# Fitting a minibinder to the helical face of a ProQ/FinO domain

This site poses a problem of mixed chemistry. Leucines, valines and aromatic rings lie among lysines, arginine and glutamate, so a binder has to cover nonpolar surface without stranding charged groups away from water. The target is a bacterial ProQ/FinO domain-containing protein, and a 63-residue minibinder meets it mainly through the binder's second and third helices. Nothing here comes from experiment: the structures and the effects on binding are all computed.

Target sequence: MSNASLKEQLQAVASQLSETTGKAPKPKNVLQPMAKAKKPKPRWLDYVQYGVELLKVYFPQGFKDINQVKPLKKGIKQDLLLRLSTMDKIVTEDKACMVKSLAYYVNTAAYHKSAVEGAMRYDLDGNPAGMISAEEARYSSERYQAKLKAKQTITE

Starting binder: MTLREALRRLARTAKSPNEAFIRFINIMDEYNGEGDEFGENFDRFMELFRAALAALEARLANQ

The two are predicted to dock like this:
């Protein structure tokens, strides 16, 4: 019940935000549907957005809104696969959306920004599960800076 | 091994839909893409997995 309401609410907000407000930070050059009236959205984009919402619904202690993103346990994908395999009420397509969306989630700028040295990693249940090493923080900083540069092609 | 061969083998050998799901996700990871290819690969994998799952379920129903 609340899952369906949350999905509808999020779709409405995304539609509104792409048209009228810049209040919620949205990557305008990534998810702005210029052809919302004329051509259909790519199916995979809908699946990924839906999958992130499912992750937040089923594992709210691990997957957060953009302002609260925190690093995840190393190997959390295997935990997710095992957990989903026991949840027979979830259709296979939704499980696949969640797993694919995990790859998307951990490659966002928000995730890489959160992965600073010494930051705590969390598992699916929100329990501490390791820390970000100096080497891991350097990698994430490089990925974050690369995403910033891709948005500013004329930085020099 | 080709993606089609891997999925046919999965349909023949998996003992349950849950086993097939886990093996499918592992196969799917080998064909991950970024940008435009990410979405096309995702949609393609879901189509092929649905076919493999249907074949598996038909096999199990005949046992």

Each mutant is built from, and compared with, the best design so far, which I call the incumbent.

## Around the target's Lys100

The first mutation, p.Met28Thr, replaces a methionine in binder helix 2 that rests against target Lys100. It is predicted to strengthen binding greatly, and the mutant becomes the incumbent. Thr28 hydrogen-bonds to Lys100, with a backbone hydrogen bond as well, and binder Phe24 and Ile25 close in on the same lysine. Lysine has a charged tip on a greasy stem, and the compact threonine probably provides a polar partner while leaving its neighbours room to cover the stem.

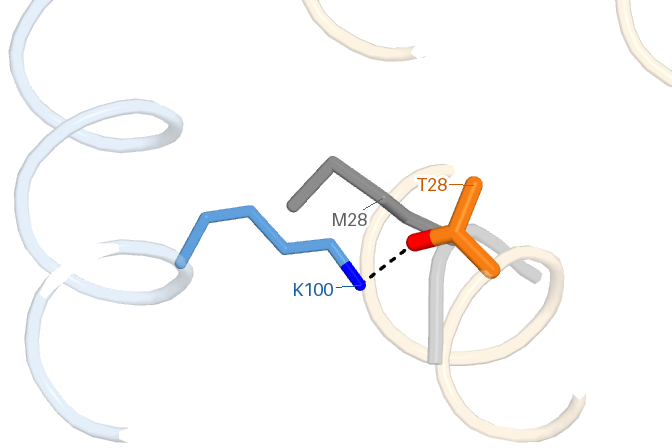
Close-up of p.Met28Thr beside target Lys100, with the old side chain gray, the new one orange and target residues blue. Here and below, any dashes link polar atoms that lie close in one sampled model; the description keeps to bonds found in a majority of the models.

Next, p.Thr28Asn exchanges that hydrogen-bonding threonine for another small polar residue. With it applied, predicted binding is greatly reduced, so Thr28 stays. Asn28 only grazes target Lys100, which also loses the cover of binder Phe24 and Ile25 and a salt bridge from binder Asp29. Polarity alone is evidently not enough; threonine's branched shape and the placement of its hydroxyl seem to matter.

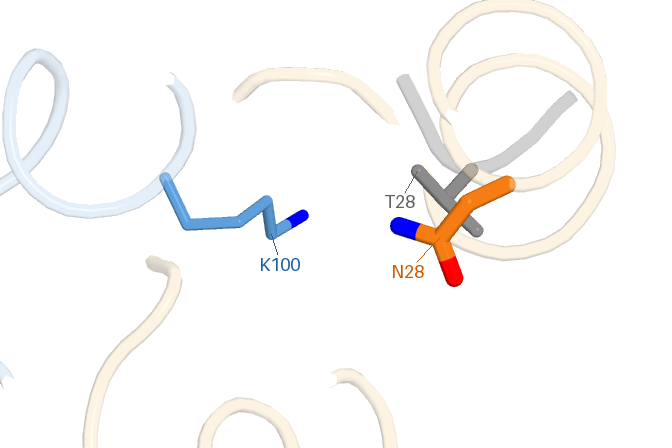
Close-up of p.Thr28Asn with target Lys100.

## The Trp44 patch and Arg43

In binder helix 3, p.Phe38Asp replaces a ring lying against target Trp44, Val48 and Tyr104. The computed effect on binding, judged against the incumbent, is a reduction, and Phe38 is kept. The binder settles into a different position, with Asp38 just brushing target Arg43, while binder Phe21 loses target Val99 and binder Ile25 loses target Leu81. A small carboxylate is presumably a poor cover for this largely nonpolar patch.

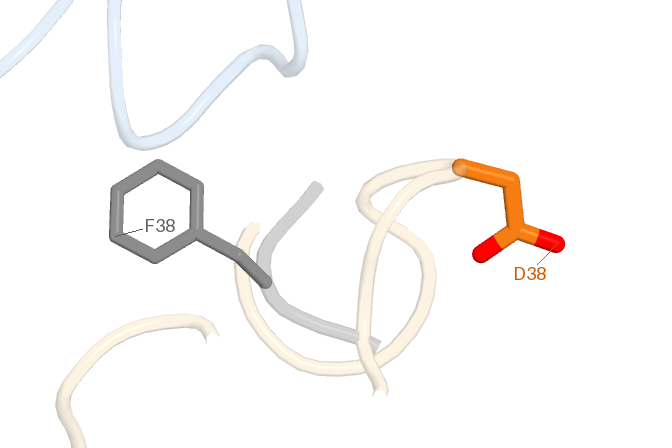
Close-up of p.Phe38Asp, with the old binder laid onto the new pose and no target residue near enough to draw.

Further along that helix, p.Glu47Asp shortens a glutamate that has no consistent partner on the target. It is predicted to strengthen binding and is carried forward. Asp47 forms a salt bridge with target Arg43, although binder Arg50 now sits near that same positive charge and binder Glu34 loses a bridge to target Arg143. Glutamate may simply be poorly placed here; the contacts do not establish that the new bridge causes the gain.

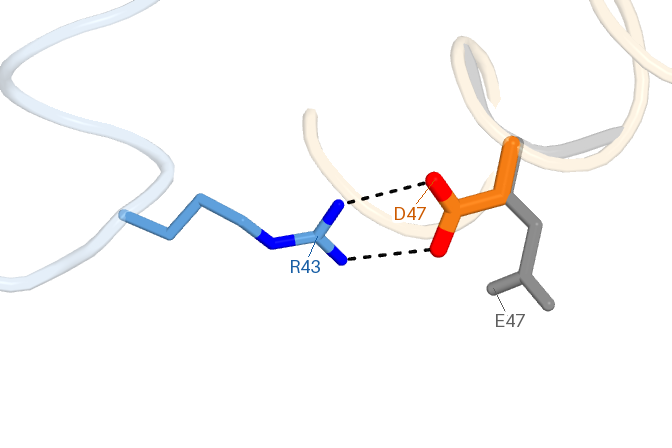
Close-up of p.Glu47Asp with target Arg43.

## From the target's Ser85 to Glu93

Near the start of binder helix 2, p.Asn18Leu removes an amide that touches target Ser85 and hydrogen-bonds to its backbone and to target Lys95. With it applied, binding is expected to be maintained, and the incumbent stands. Leu18 still leans on Ser85 but cannot make those hydrogen bonds. Bonds at an interface's edge compete with water, which may explain why nonpolar contact serves about as well.

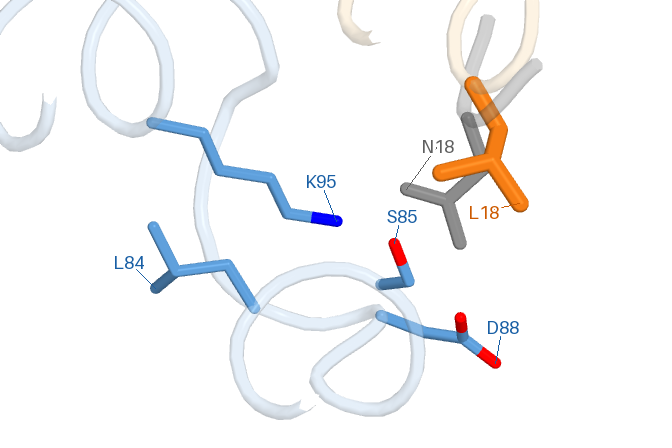
Close-up of p.Asn18Leu among target Leu84, Ser85, Asp88 and Lys95.

The double mutant p.Ile22Val + p.Arg50Lys alters both helices. Binder Ile22 touches target Leu81, while binder Arg50 hydrogen-bonds to target Tyr47 and forms a salt bridge with target Glu93. The predicted effect is neutral, and neither mutation is adopted. Val22 still reaches Leu81, and Lys50 keeps the bridge while giving up the hydrogen bond. Both conservative swaps appear to preserve their main contact.

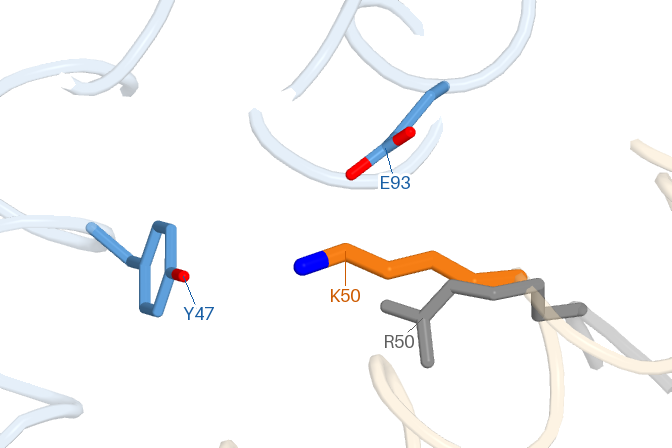
Close-up of p.Arg50Lys with target Tyr47 and Glu93.

With p.Phe49Leu, binder helix 3 trades away a ring that lies over target Thr92 and Ala96. This is predicted to weaken binding, so Phe49 remains. Leu49 makes only glancing contact with target Glu93 and Ala96, and binder Pro17 comes away from Thr92. Small target side chains leave space to fill, and leucine probably lacks the reach and breadth to fill it.

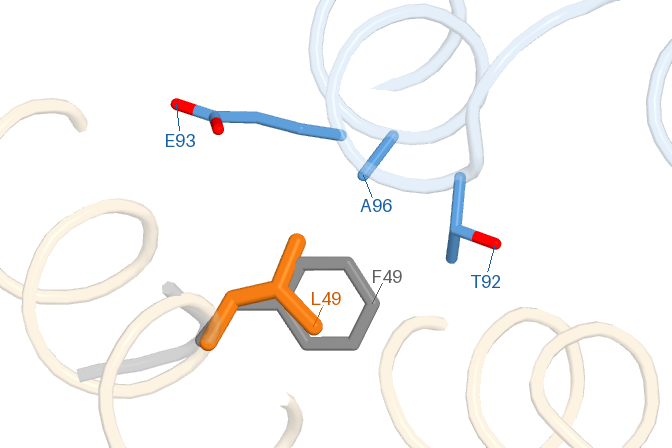
Close-up of p.Phe49Leu with target Thr92, Glu93 and Ala96.

Then comes p.Glu37Thr + p.Arg50Lys. Glu37 sits in a binder loop with no lasting target contact, and binder Arg50 engages target Tyr47 and Glu93 as before. With the pair applied, predicted binding is enhanced, and both mutations enter the incumbent. Thr37 has no regular partner either. Lys50 keeps the Glu93 bridge and lies along Tyr47, and binder Thr28 fits more closely against target Lys100. These small changes do not clearly explain the gain, and this mutant alone cannot assign it to either mutation.

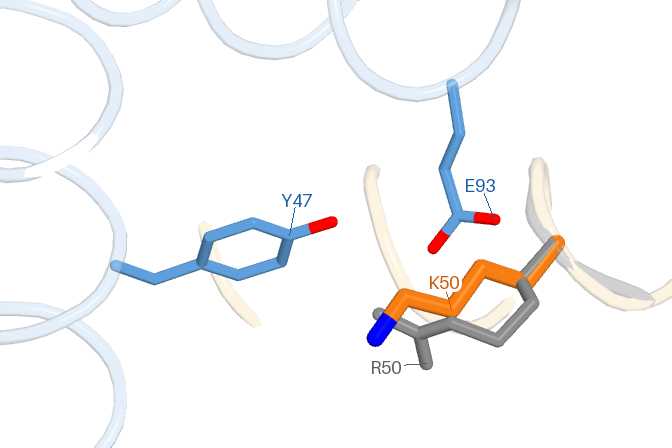
Close-up of p.Arg50Lys, here accompanying p.Glu37Thr, with target Tyr47 and Glu93.

## The charged rim and the Leu81 patch

The mutation p.Asp47Asn neutralizes the binder aspartate that pairs with target Arg43. Its computed effect against the incumbent is neutral, and Asp47 is retained. Asn47 has no persistent target contact, and binder Phe42 and Asp43 lose touch with target Trp44, while binder Leu53 picks up target Glu93. The salt bridge thus looks dispensable, and the earlier gain may owe more to removing glutamate.

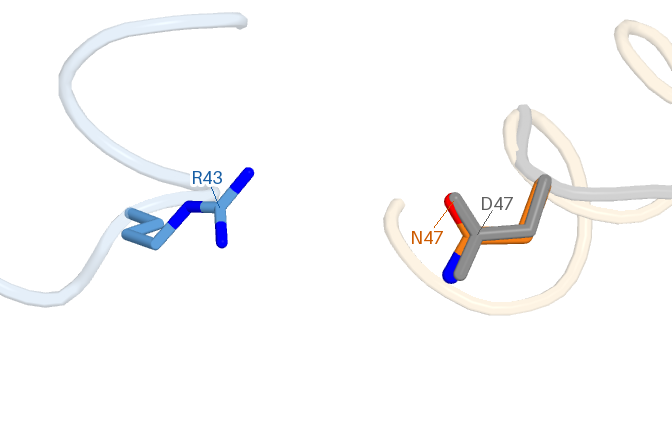
Close-up of p.Asp47Asn with target Arg43.

In binder helix 2, p.Phe21Leu shrinks a side chain nestled among target Leu81, Leu84, Lys95, Ala96 and Val99. It is predicted to leave binding essentially unchanged and is not adopted. Leu21 holds on to Leu81, Lys95 and Ala96 but no longer reaches Leu84 or Val99. A sizeable hydrophobic group seems sufficient here, even without a ring.

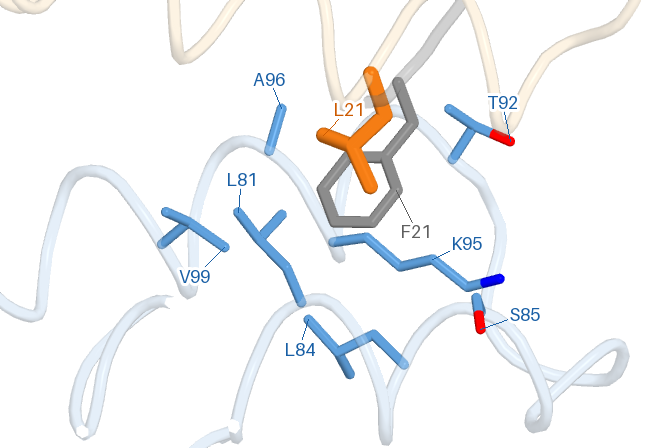
Close-up of p.Phe21Leu among target Leu81, Leu84, Lys95, Ala96, Val99 and their neighbours.

The reversion p.Lys50Arg replaces the binder lysine that touches target Tyr47 and bridges to target Glu93. With it applied, binding is expected to hold steady, so Lys50 stays. Arg50 makes the same bridge and is likewise near target Arg43. Either positive residue appears to serve, which suggests that p.Glu37Thr drives the earlier paired gain, perhaps indirectly through the loop's shape or charge.

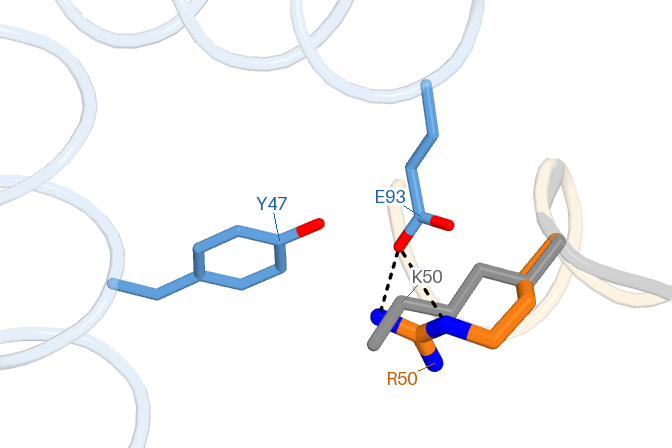
Close-up of p.Lys50Arg with target Tyr47 and Glu93.

Back at the patch around target Leu81, p.Phe21Tyr adds a hydroxyl to the binder ring that spans it. The predicted effect is neutral, and the incumbent keeps Phe21. Tyr21 preserves the ring's contacts, reaches target Ser85 and hydrogen-bonds to the Leu81 backbone, while binder Ile22 moves from Leu81 to Ser85. The new bond may merely repay the cost of taking the hydroxyl out of water.

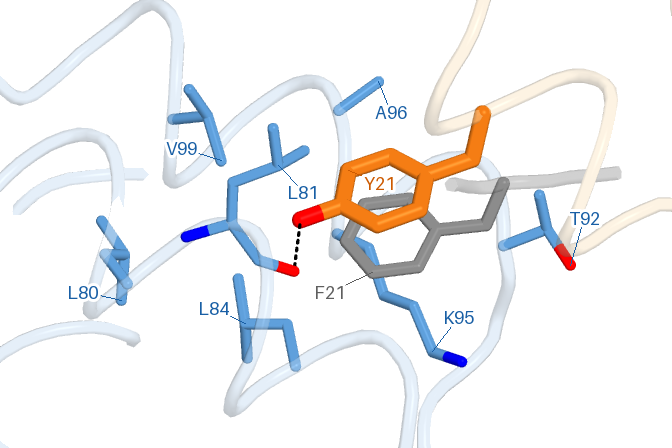
Close-up of p.Phe21Tyr among target Leu80, Leu81, Leu84, Lys95, Val99 and their neighbours.

## The target's Thr92 and the face of binder helix 3

The pair p.Pro17Ser + p.Phe49Asn puts polar residues in place of binder Pro17, which touches target Thr92, and binder Phe49, which covers target Thr92 and Ala96. It is predicted to weaken binding severely, and both mutations are dropped. The modelled complex has no reliable arrangement, so new contacts cannot be described. Losing nonpolar cover around Thr92 is a plausible cause, consistent with the leucine result at binder position 49, but the two mutations cannot be separated.

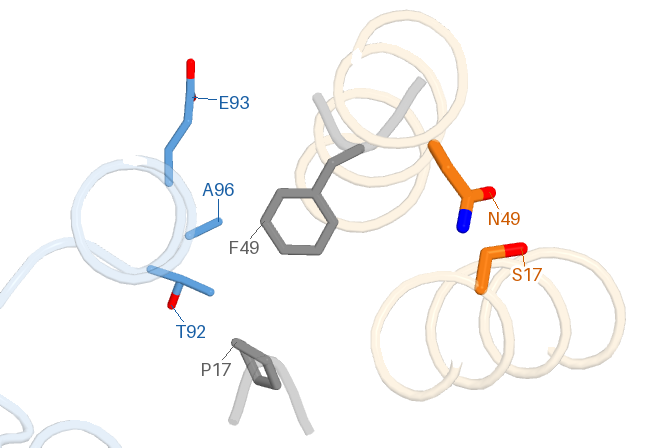
Close-up of p.Pro17Ser + p.Phe49Asn laid onto the incumbent's pose, with target Thr92, Glu93 and Ala96.

In p.Asp43Glu + p.Asp47Gln, both changes face target Arg43. Binder Asp43 touches that arginine and target Trp44, hydrogen-bonding to the tryptophan's backbone, while binder Asp47 supplies the salt bridge. With both applied, predicted binding is maintained, and the incumbent is unchanged. Glu43 takes over the bridge and still touches Trp44, without the backbone bond, whereas Gln47 finds no stable partner. This rim seems to accept several polar arrangements.

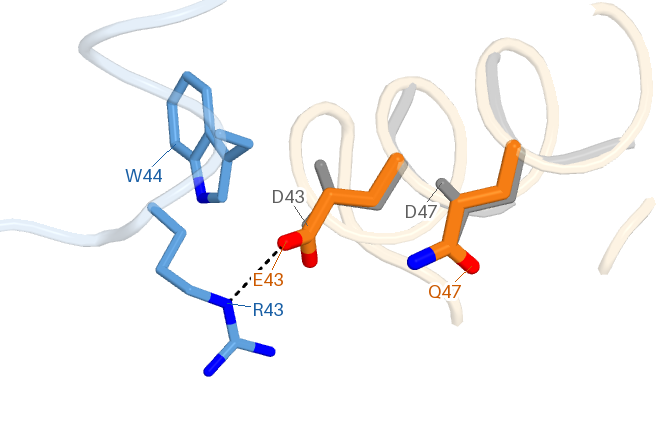
Close-up of p.Asp43Glu + p.Asp47Gln with target Arg43 and Trp44.

The combination p.Ile22Val + p.Phe38Asp alters the binder's Ile22 contact with target Leu81 and its Phe38 contact with target Trp44, Val48 and Tyr104. The computed effect is a reduction in binding, and neither is kept. Val22 still meets Leu81, but Asp38 offers just a backbone hydrogen bond to Trp44. Since p.Phe38Asp is also unfavorable alone, the missing ring is the likelier cause.

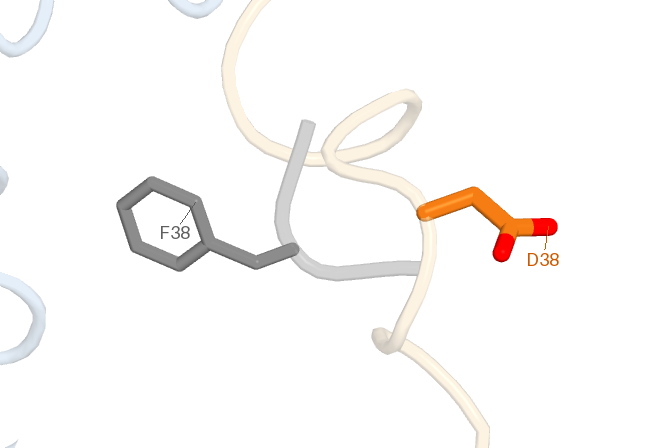
Close-up of p.Phe38Asp, with the old binder laid onto this mutant's pose and no target residue close enough to show.

In the middle of binder helix 3, p.Met46Ile replaces a methionine that reaches target Tyr47, Ala96 and Cys97. It is predicted to weaken binding greatly, so Met46 stays. Ile46 makes only marginal contact with Cys97. Both residues are hydrophobic, so shape is the probable difference: methionine's long, flexible chain can extend where the shorter, branched isoleucine cannot.

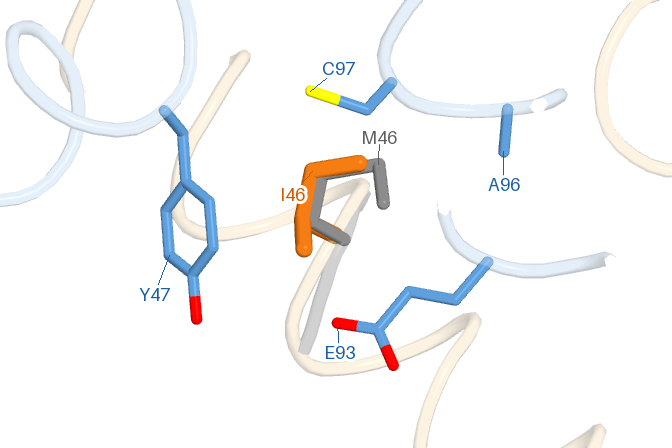
Close-up of p.Met46Ile with target Tyr47, Glu93, Ala96 and Cys97.

## What this target wants from a binder

The best design overall carries p.Met28Thr + p.Glu37Thr + p.Glu47Asp + p.Arg50Lys. Its modelled interface is confident, and it is predicted to bind far better than the starting design.

Final binder: MTLREALRRLARTAKSPNEAFIRFINITDEYNGEGDTFGENFDRFMDLFKAALAALEARLANQ

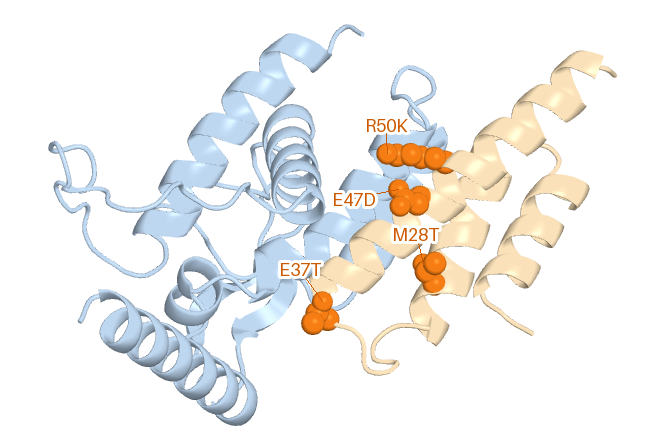
The whole final complex, with the target pale blue, the binder pale orange and side chains that differ from the start shown as orange spheres.

The predictions favor threonine at binder position 28, hydrogen-bonded to target Lys100, with binder Phe24 and Ile25 alongside the lysine's stem. On binder helix 3, they favor Phe38 over the target's Trp44, Val48 and Tyr104, the flexible Met46 reaching target Tyr47, Ala96 and Cys97, and the broad ring of Phe49 across target Thr92 and Ala96.

Other binder positions appear more forgiving. Position 21 accepts phenylalanine, leucine or tyrosine, position 18 asparagine or leucine, and position 50 either lysine or arginine opposite target Glu93. Aspartate or asparagine suits position 47, and threonine is tentatively preferred to glutamate at loop position 37.

The predictions argue against asparagine at binder position 28, aspartate at 38, isoleucine at 46 and leucine at 49, and against making positions 17 and 49 polar together. They favor securing the fit around target Lys100 and along the nonpolar face of binder helix 3 before adding polar bonds at the rim.